A surface of exposed backbone and greasy side chains, bordered by arginines, sets a binder a mixed chemical problem: it must replace hydrogen bonds to water, cover nonpolar atoms and accommodate charge. Here that surface belongs to a transposase IS4-like domain-containing protein from Actinomycetes. All structures and binding outcomes below come from computation, not from experiment.

Target sequence: MLVIADRGFYRFRLWADAAATGADLLFRMSAGPELPVVEPLPDGSYLSFLLDPRVRGRRSNQKHRGSAVLEEPSGPTVRVIEYEVTNRDGSGDLFCLITTILDPTDAAAAELADAYNQRWGATRSRTGLSS

Starting binder, a 76-residue minibinder: QRPFNYILEARIINDPDDEDGRKYTFYFRPKNGKKPPKEARDFVIKFDGKKYSKKEISEVFLKILRRVQSILRRAQ

Folding the sequences together gives this model.
């Protein structure tokens, strides 16, 4: 089963607990810190990670104390799908999706983008996804 | 190894009559014309996001998710 969540649902604990049920996840991320590109994928998606808030907290304390060594940022691996949808009026909406489906041969980025948008039609276009 | 036969969708819908209000809708929709079991099709829940924290919404999200998975596993 695929679980789709609209922008604004993402919380690290929700993601972790929902993934632990064995469901496949597809969440839209709000505008914010750039997700690091760990590994580009053939379909224009890429692997990244979700910064664990405990790691973030430890790193913040290390910076505040002027520690000589910062812990490396880490967290669960995700696949990121970035694209733009051009509406009929010529306006564009930017999407950043994260998923637990890490292998593009299991679900292509375009297929996940279509599943997310549900109203995908022949008149809509996407950019940023490879062929 | 297709990752999904069914889709559970959680959406945030802005109420046009309440510019400060948000409504959270959870619904089950078929992928590729597959119909879910009747028990799974009745999980359309709407509630006022102004009255609930993100943590409370996450708890409802997880409760719905676990129930739908249980129904789908029994239907197999």
């Amino acid at each position: 089963m695929l679980v789709i969540a609209d922008r604004g649902f993402y919380r690290f604990r929700l993601w972790a607990d929902a993934a632990a049920t064995g469901a496949d996840l597809l969440f839209r991320m709000s505008a914010g810190p750039e997700l690091p590109v760990v590994e580009p994928l053939p379909d224009g998606s890429y692997l990244s990670f979700l910064l664990d808030p405990r790691v973030r907290g430890r790193r913040s304390n290390q910076k505040h104390r002027g520690s000589a060594v910062l812990e490396e940022p880490s967290g669960p691996t995700v696949r990121v799908i970035e694209y733009e949808v051009t509406n009929r009026d010529g306006s564009g909406d930017l999407f950043c999706l994260i998923t637990t489906i890490l292998d593009p041969t299991d679900a292509a980025a375009a297929e996940l983008a279509d599943a997310y948008n549900q109203r995908w039609g022949a008149t809509r276009s996407r950019t940023g996804l490879s062929s | 190894q297709r990752p999904f036969n069914y889709i559970l969708e959680a959406r945030i819908i802005n109420d046009p009559d309440d510019e400060d209000g948000r409504k959270y809708t959870f619904y089950f929709r078929p992928k590729n014309g597959k119909k879910p079991p009747k028990e799974a099709r009745d999980f359309v829940i709407k509630f006022d996001g102004k009255k609930y924290s993100k943590k409370e919404i996450s708890e409802v999200f997880l409760k719905i998710l676990r129930r739908v998975q249980s129904i789908l596993r029994r239907a197999q």

The binder's first strand pairs with the target's backbone at Leu2, Ile4 and Asp6, while its helix covers neighboring side chains. Each variant carries replacements in the binder and is compared with the template, the best design so far.

## Variant 1

Arg2Lys, Ile7Ser, Arg11Ala and Ile57Leu alter residues that, respectively, graze the target's Asp106, rest on its Ile4, approach its Arg119 and touch its Phe9. The predicted outcome for target engagement is a large loss. No reliable complex emerges, so the cause cannot be singled out.

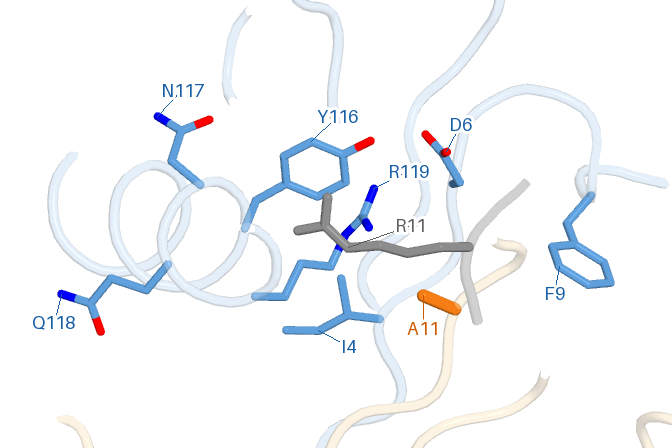
Arg11Ala near target Asp6 and Arg119, with the old side chain gray, the new one orange and target residues blue. Only one of the repeated predictions is pictured each time, with dashes for its possible hydrogen bonds; the description keeps to bonds found in a majority of the models.

## Variant 2

Ala10Ile changes a strand residue against target Ala5 and Phe9; Lys54Asp changes a helix residue brushing target Gly8 and Arg11. The variant is predicted to bind less strongly than the template. Asp54 forms a salt bridge with target Arg11 and Ile10 reaches target Val3, but binder Ile12, Phe26 and Ser58 lose contacts. Isoleucine's bulk may disturb its neighbors.

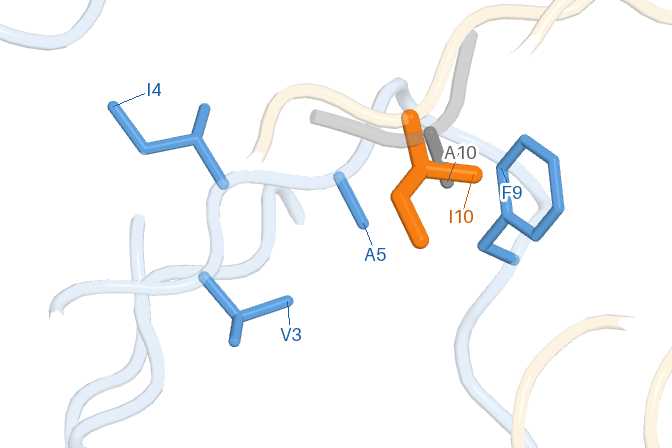
Ala10Ile beside target Val3, Ala5 and Phe9.

## Variant 3

Arg29Ser replaces a hydrogen-bond donor to the backbone of target Ala115. Phe61Ala removes a ring nestled among target Val3, Ala5, Phe9, Leu14 and Phe27. Following these replacements, the binder is expected to bind less tightly. Neither new residue keeps steady contact, and alanine probably leaves a hydrophobic pocket unfilled.

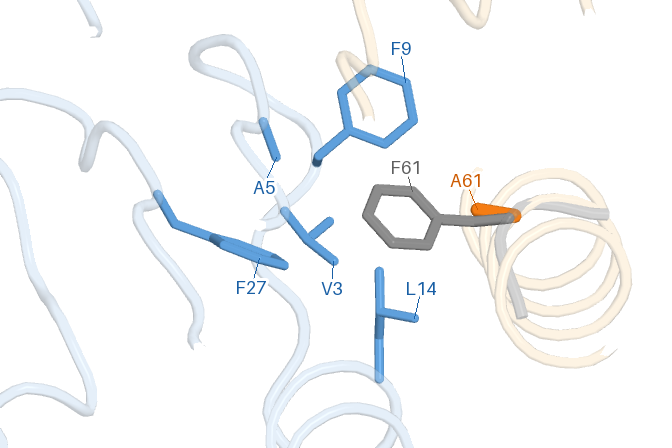
Phe61Ala among target Val3, Ala5, Phe9, Leu14 and Phe27.

## Variant 4

Glu9Arg changes a residue skimming target Ile4, and Tyr24Asn one lying against target Phe9. This form grips the target less tightly in the model. Arg9 gains hydrogen bonds to the backbone of target Ala115 and Tyr116, but Asn24 loses touch and binder Ile12 gives up its bond to target Asp6. These losses may outweigh the gains.

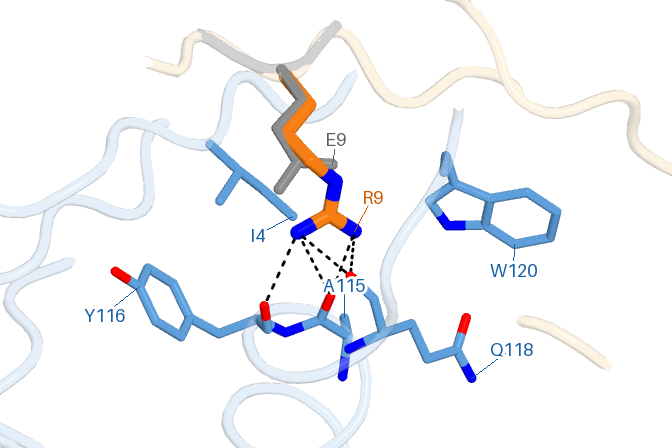
Glu9Arg near target Ile4, Ala115 and Tyr116.

## Variant 5

Tyr6Pro and Leu8Arg affect residues whose backbones pair with target Leu2 and, for Leu8, Ile4. The computed outcome is a loss. The binder docks differently, with neither position engaged. Proline lacks an amide hydrogen and fits strands poorly, which could explain the broken pairing.

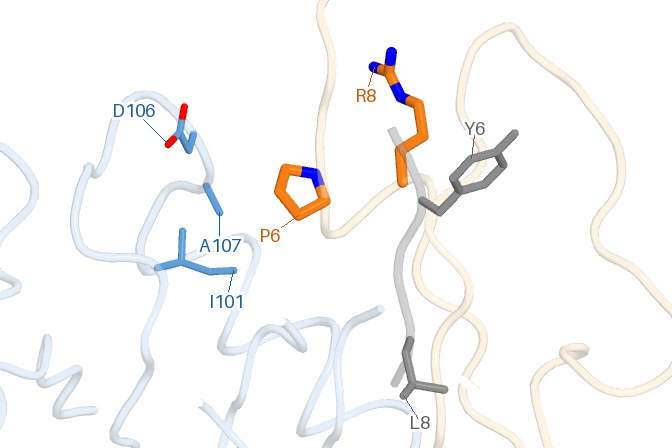
Tyr6Pro and Leu8Arg with target Ile101, Asp106 and Ala107, the template overlaid on the variant.

## Variant 6

Phe61Lys replaces the pocket ring, and Gln69Ile a residue that touches target Met1 and hydrogen-bonds to target Thr21. Predicted binding is far weaker than the template's. The binder shifts: Lys61 retains only target Phe9, Ile69 moves onto target Leu14, Asp17 and Ala18, and some strand pairing disappears. The cost of burying a charge plausibly contributes.

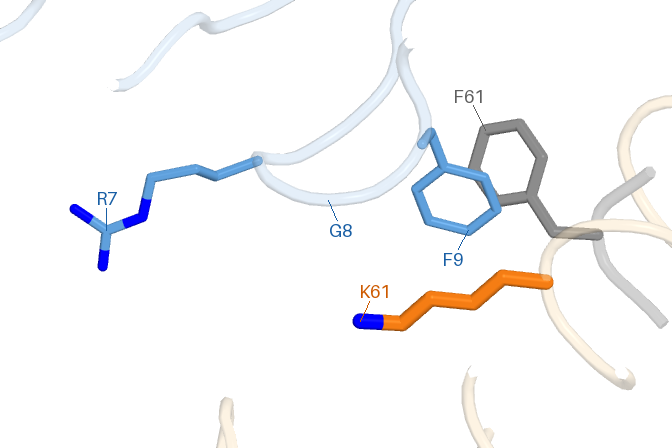
Phe61Lys near target Arg7, Gly8 and Phe9, with the template overlaid on the variant.

## Variant 7

Glu9Arg, beside target Ile4, now accompanies Leu65Ala, which shortens a side chain covering target Ala18 and Thr21. This binder is expected to bind far less tightly, and no trustworthy arrangement is found. Arg9 allowed docking in variant 4, so suspicion falls on the missing leucine.

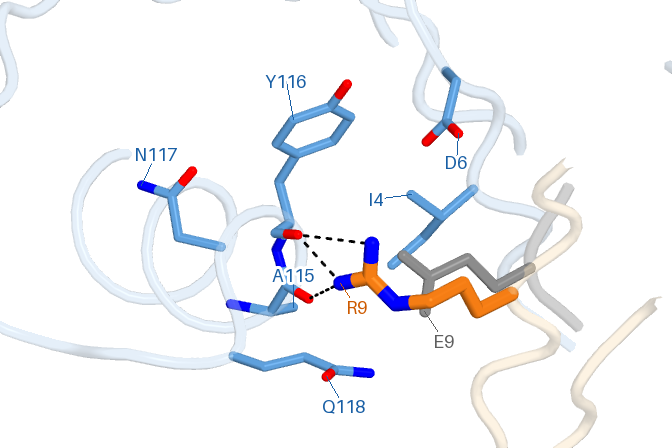
Glu9Arg near target Ile4, Asp6 and Ala115.

## Variant 8

Phe28Tyr adds a hydroxyl to a ring touching target Met1, while Phe61Asn puts an amide in place of the pocket ring. The modelled grip is much looser, with no dependable docking. A small polar group probably suits that greasy pocket badly, though Tyr28 may share responsibility.

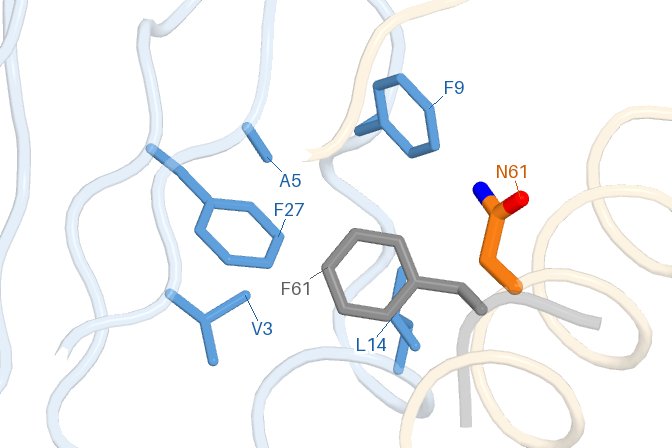
Phe61Asn among target Val3, Phe9, Leu14 and Phe27.

## Variant 9

Ser58Asp changes a helix residue that hydrogen-bonds to target Arg11 and touches target Leu14. The predicted outcome is an improvement. Asp58 keeps both neighbors and forms a salt bridge with the arginine, which apparently outweighs binder Ile57 parting from target Phe9. This variant becomes the template.

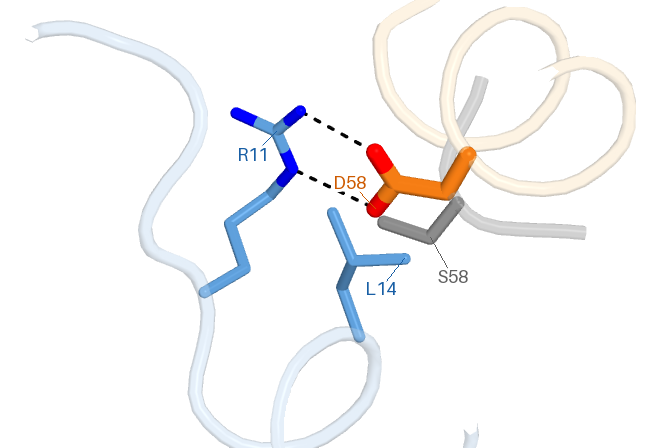
Ser58Asp beside target Arg11 and Leu14.

## Variant 10

Glu9Ser replaces a residue now lying against target Arg119 and Trp120, and Phe61Tyr adds a hydroxyl to the pocket ring. The variant is predicted to bind far less strongly. Ser9 touches only target Ile4. Tyr61 hydrogen-bonds to that residue's backbone but leaves target Ala5, Leu14 and Phe27, suggesting that the hydroxyl displaces the ring.

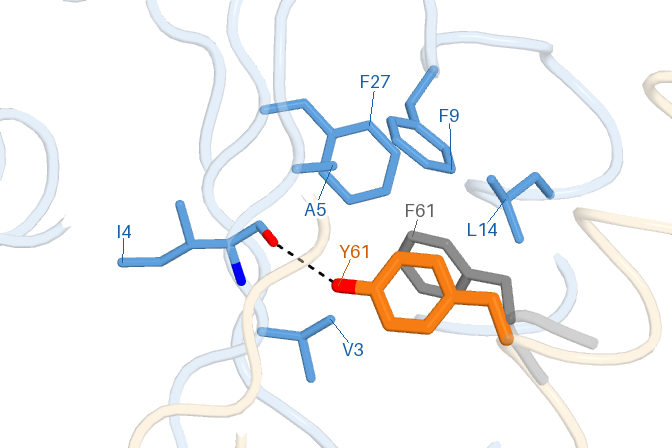
Phe61Tyr among target Val3, Ile4, Phe9 and Leu14.

## Variant 11

Ile7Val and Glu9Tyr alter strand residues touching the target's Ile4 and its Arg119 and Trp120, respectively. Asp58Thr changes the partner of target Arg11, and Leu65Met a residue against target Val3, Ala18 and Thr21. Looser binding is expected. Val7 and Met65 preserve their contacts, and Tyr9 bonds to target Ala115. Thr58 offers a hydrogen bond in place of the salt bridge, a likely part of the cost.

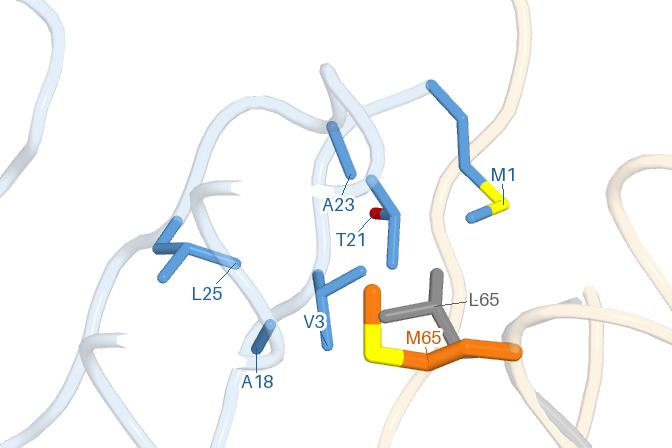
Leu65Met beside target Val3, Ala18 and Thr21.

## Variant 12

Leu65Lys alone replaces the leucine covering target Val3, Ala18 and Thr21. This form is predicted to grip far less tightly, and the model finds no convincing complex. Lysine has ample length, but its charged tip is probably unwelcome on this largely nonpolar patch.

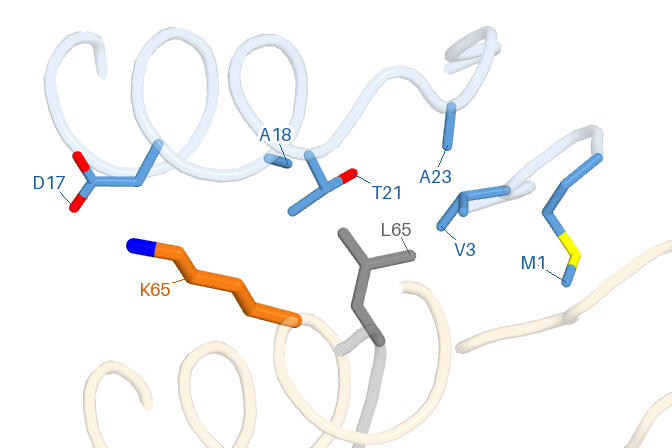
Leu65Lys near target Val3, Ala18 and Thr21.

## Variant 13

Lys31Arg and Asp42Asn alter loop residues with no lasting target contact. The computed outcome is an improvement. Arg31 just brushes target Glu111 and Asn42 stays clear. Elsewhere, binder Arg2 gains backbone pairing with target Asp106 and binder Tyr6 meets target Met1, while other packing is lost. The contacts offer no clear explanation. Both replacements enter the template.

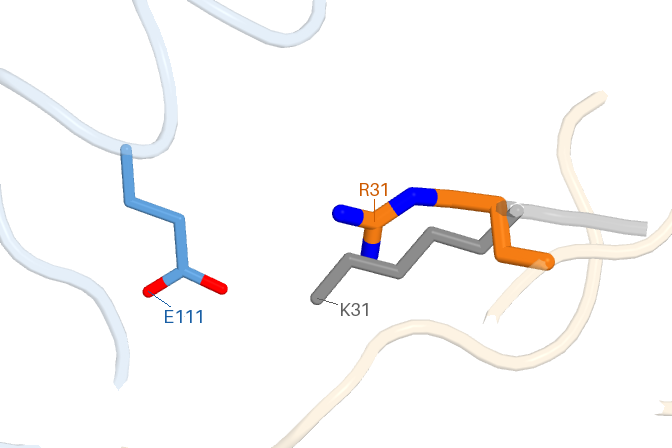
Lys31Arg near target Glu111.

## Variant 14

Lys54Glu reverses the charge of a residue resting on target Arg11. The variant is predicted to bind about as strongly as the template, which is retained. Glu54 makes a salt bridge with that arginine, perhaps adding little because binder Asp58 already pairs with it.

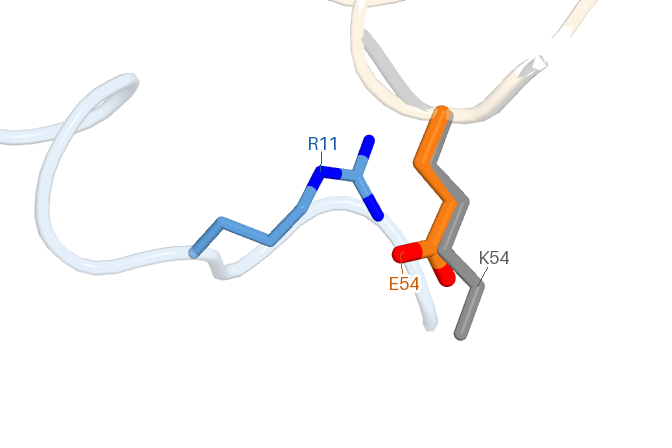
Lys54Glu beside target Arg11.

## Variant 15

Glu9Phe replaces a residue now salt-bridged to target Arg119, and Lys54Arg one against target Arg11. Ala40Leu and Val60Ile change residues without steady target contact. Following these replacements, tighter binding is expected. Binder Phe9 lies on target Ile4, Arg54 sits near the like-charged target Arg11, and Leu40 and Ile60 remain unengaged. Nonpolar packing may help, but no single replacement can take credit. All four are carried forward.

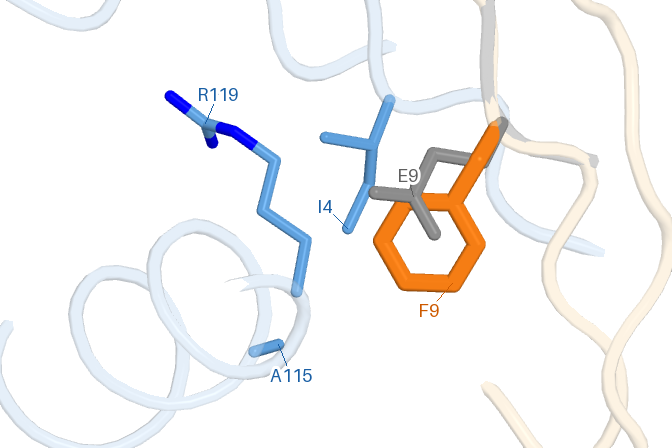
Glu9Phe near target Ile4, Ala115 and Arg119.

## Variant 16

Phe61Tyr is now tested alone, at the ring contacting target Val3, Ala5, Phe9, Leu14 and Phe27. The predicted grip is far weaker. Tyr61 keeps these neighbors except Ala5, and binder Leu65 leaves target Ala23. Such modest contact changes suggest that accommodating the hydroxyl is itself costly, as may be true in variant 10.

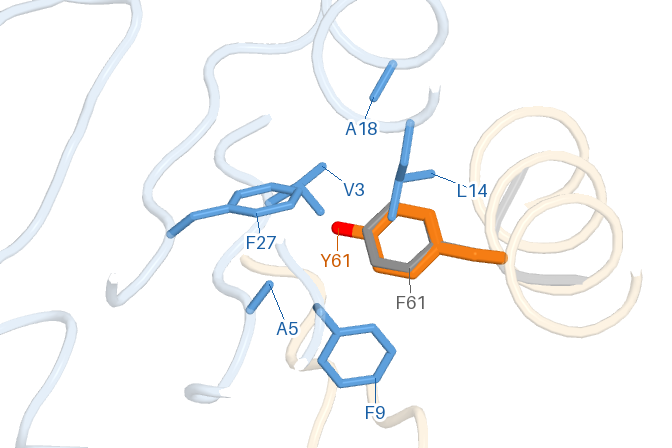
Phe61Tyr among target Val3, Ala5, Phe9, Leu14 and Phe27.

## Variant 17

Phe9Trp, Ala10Ile and Arg11Gln alter strand residues touching, respectively, the target's Ile4, its Ala5 and Phe9, and its Arg119. Phe61Met replaces the pocket ring. The computed outcome is a large loss. Trp9 reaches target Arg119, Gln11 makes only glancing contacts, and Met61 keeps just target Leu14 and Phe27. With Ile10 present, binder Ile12 and Phe26 again lose packing. Strand crowding and an underfilled pocket may both contribute.

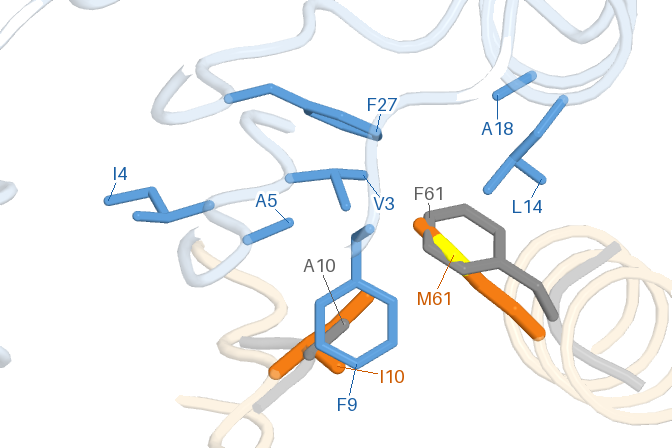
Ala10Ile and Phe61Met near target Val3, Ala5, Phe9, Leu14 and Phe27.

## What the predictions favor

The best design is variant 15, carrying Glu9Phe, Lys31Arg, Ala40Leu, Asp42Asn, Lys54Arg, Ser58Asp and Val60Ile. It is predicted to bind far better than the starting binder, through a confidently modelled interface in which Arg31 hydrogen-bonds to target Gln118.

Final sequence: QRPFNYILFARIINDPDDEDGRKYTFYFRPRNGKKPPKELRNFVIKFDGKKYSRKEIDEIFLKILRRVQSILRRAQ

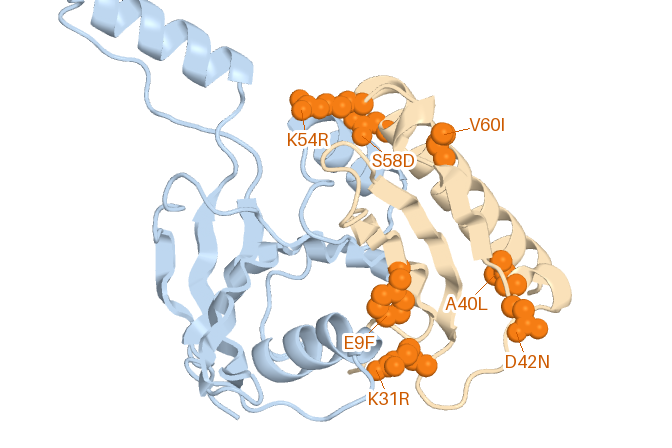
The final complex, with the target pale blue, the binder pale orange and side chains differing from the start as orange spheres.

The predictions favor a regular strand through binder positions 6, 8, 10 and 12, bonded to target Leu2, Ile4 and Asp6, probably with a small side chain at 10. On the binder's helix, they favor phenylalanine at 61 for the hydrophobic pocket, leucine at 65 over target Ala18 and Thr21, and aspartate at 58 facing target Arg11. Binder Tyr24 and Phe26 cover target Phe9, and binder Gln69 bonds to target Thr21, although their individual contributions are untested. Position 54 tolerates either charge.

The models argue against proline in the pairing strand, a charged or much smaller residue at 65, and every alternative tried at 61, where even an added hydroxyl brings a large predicted loss.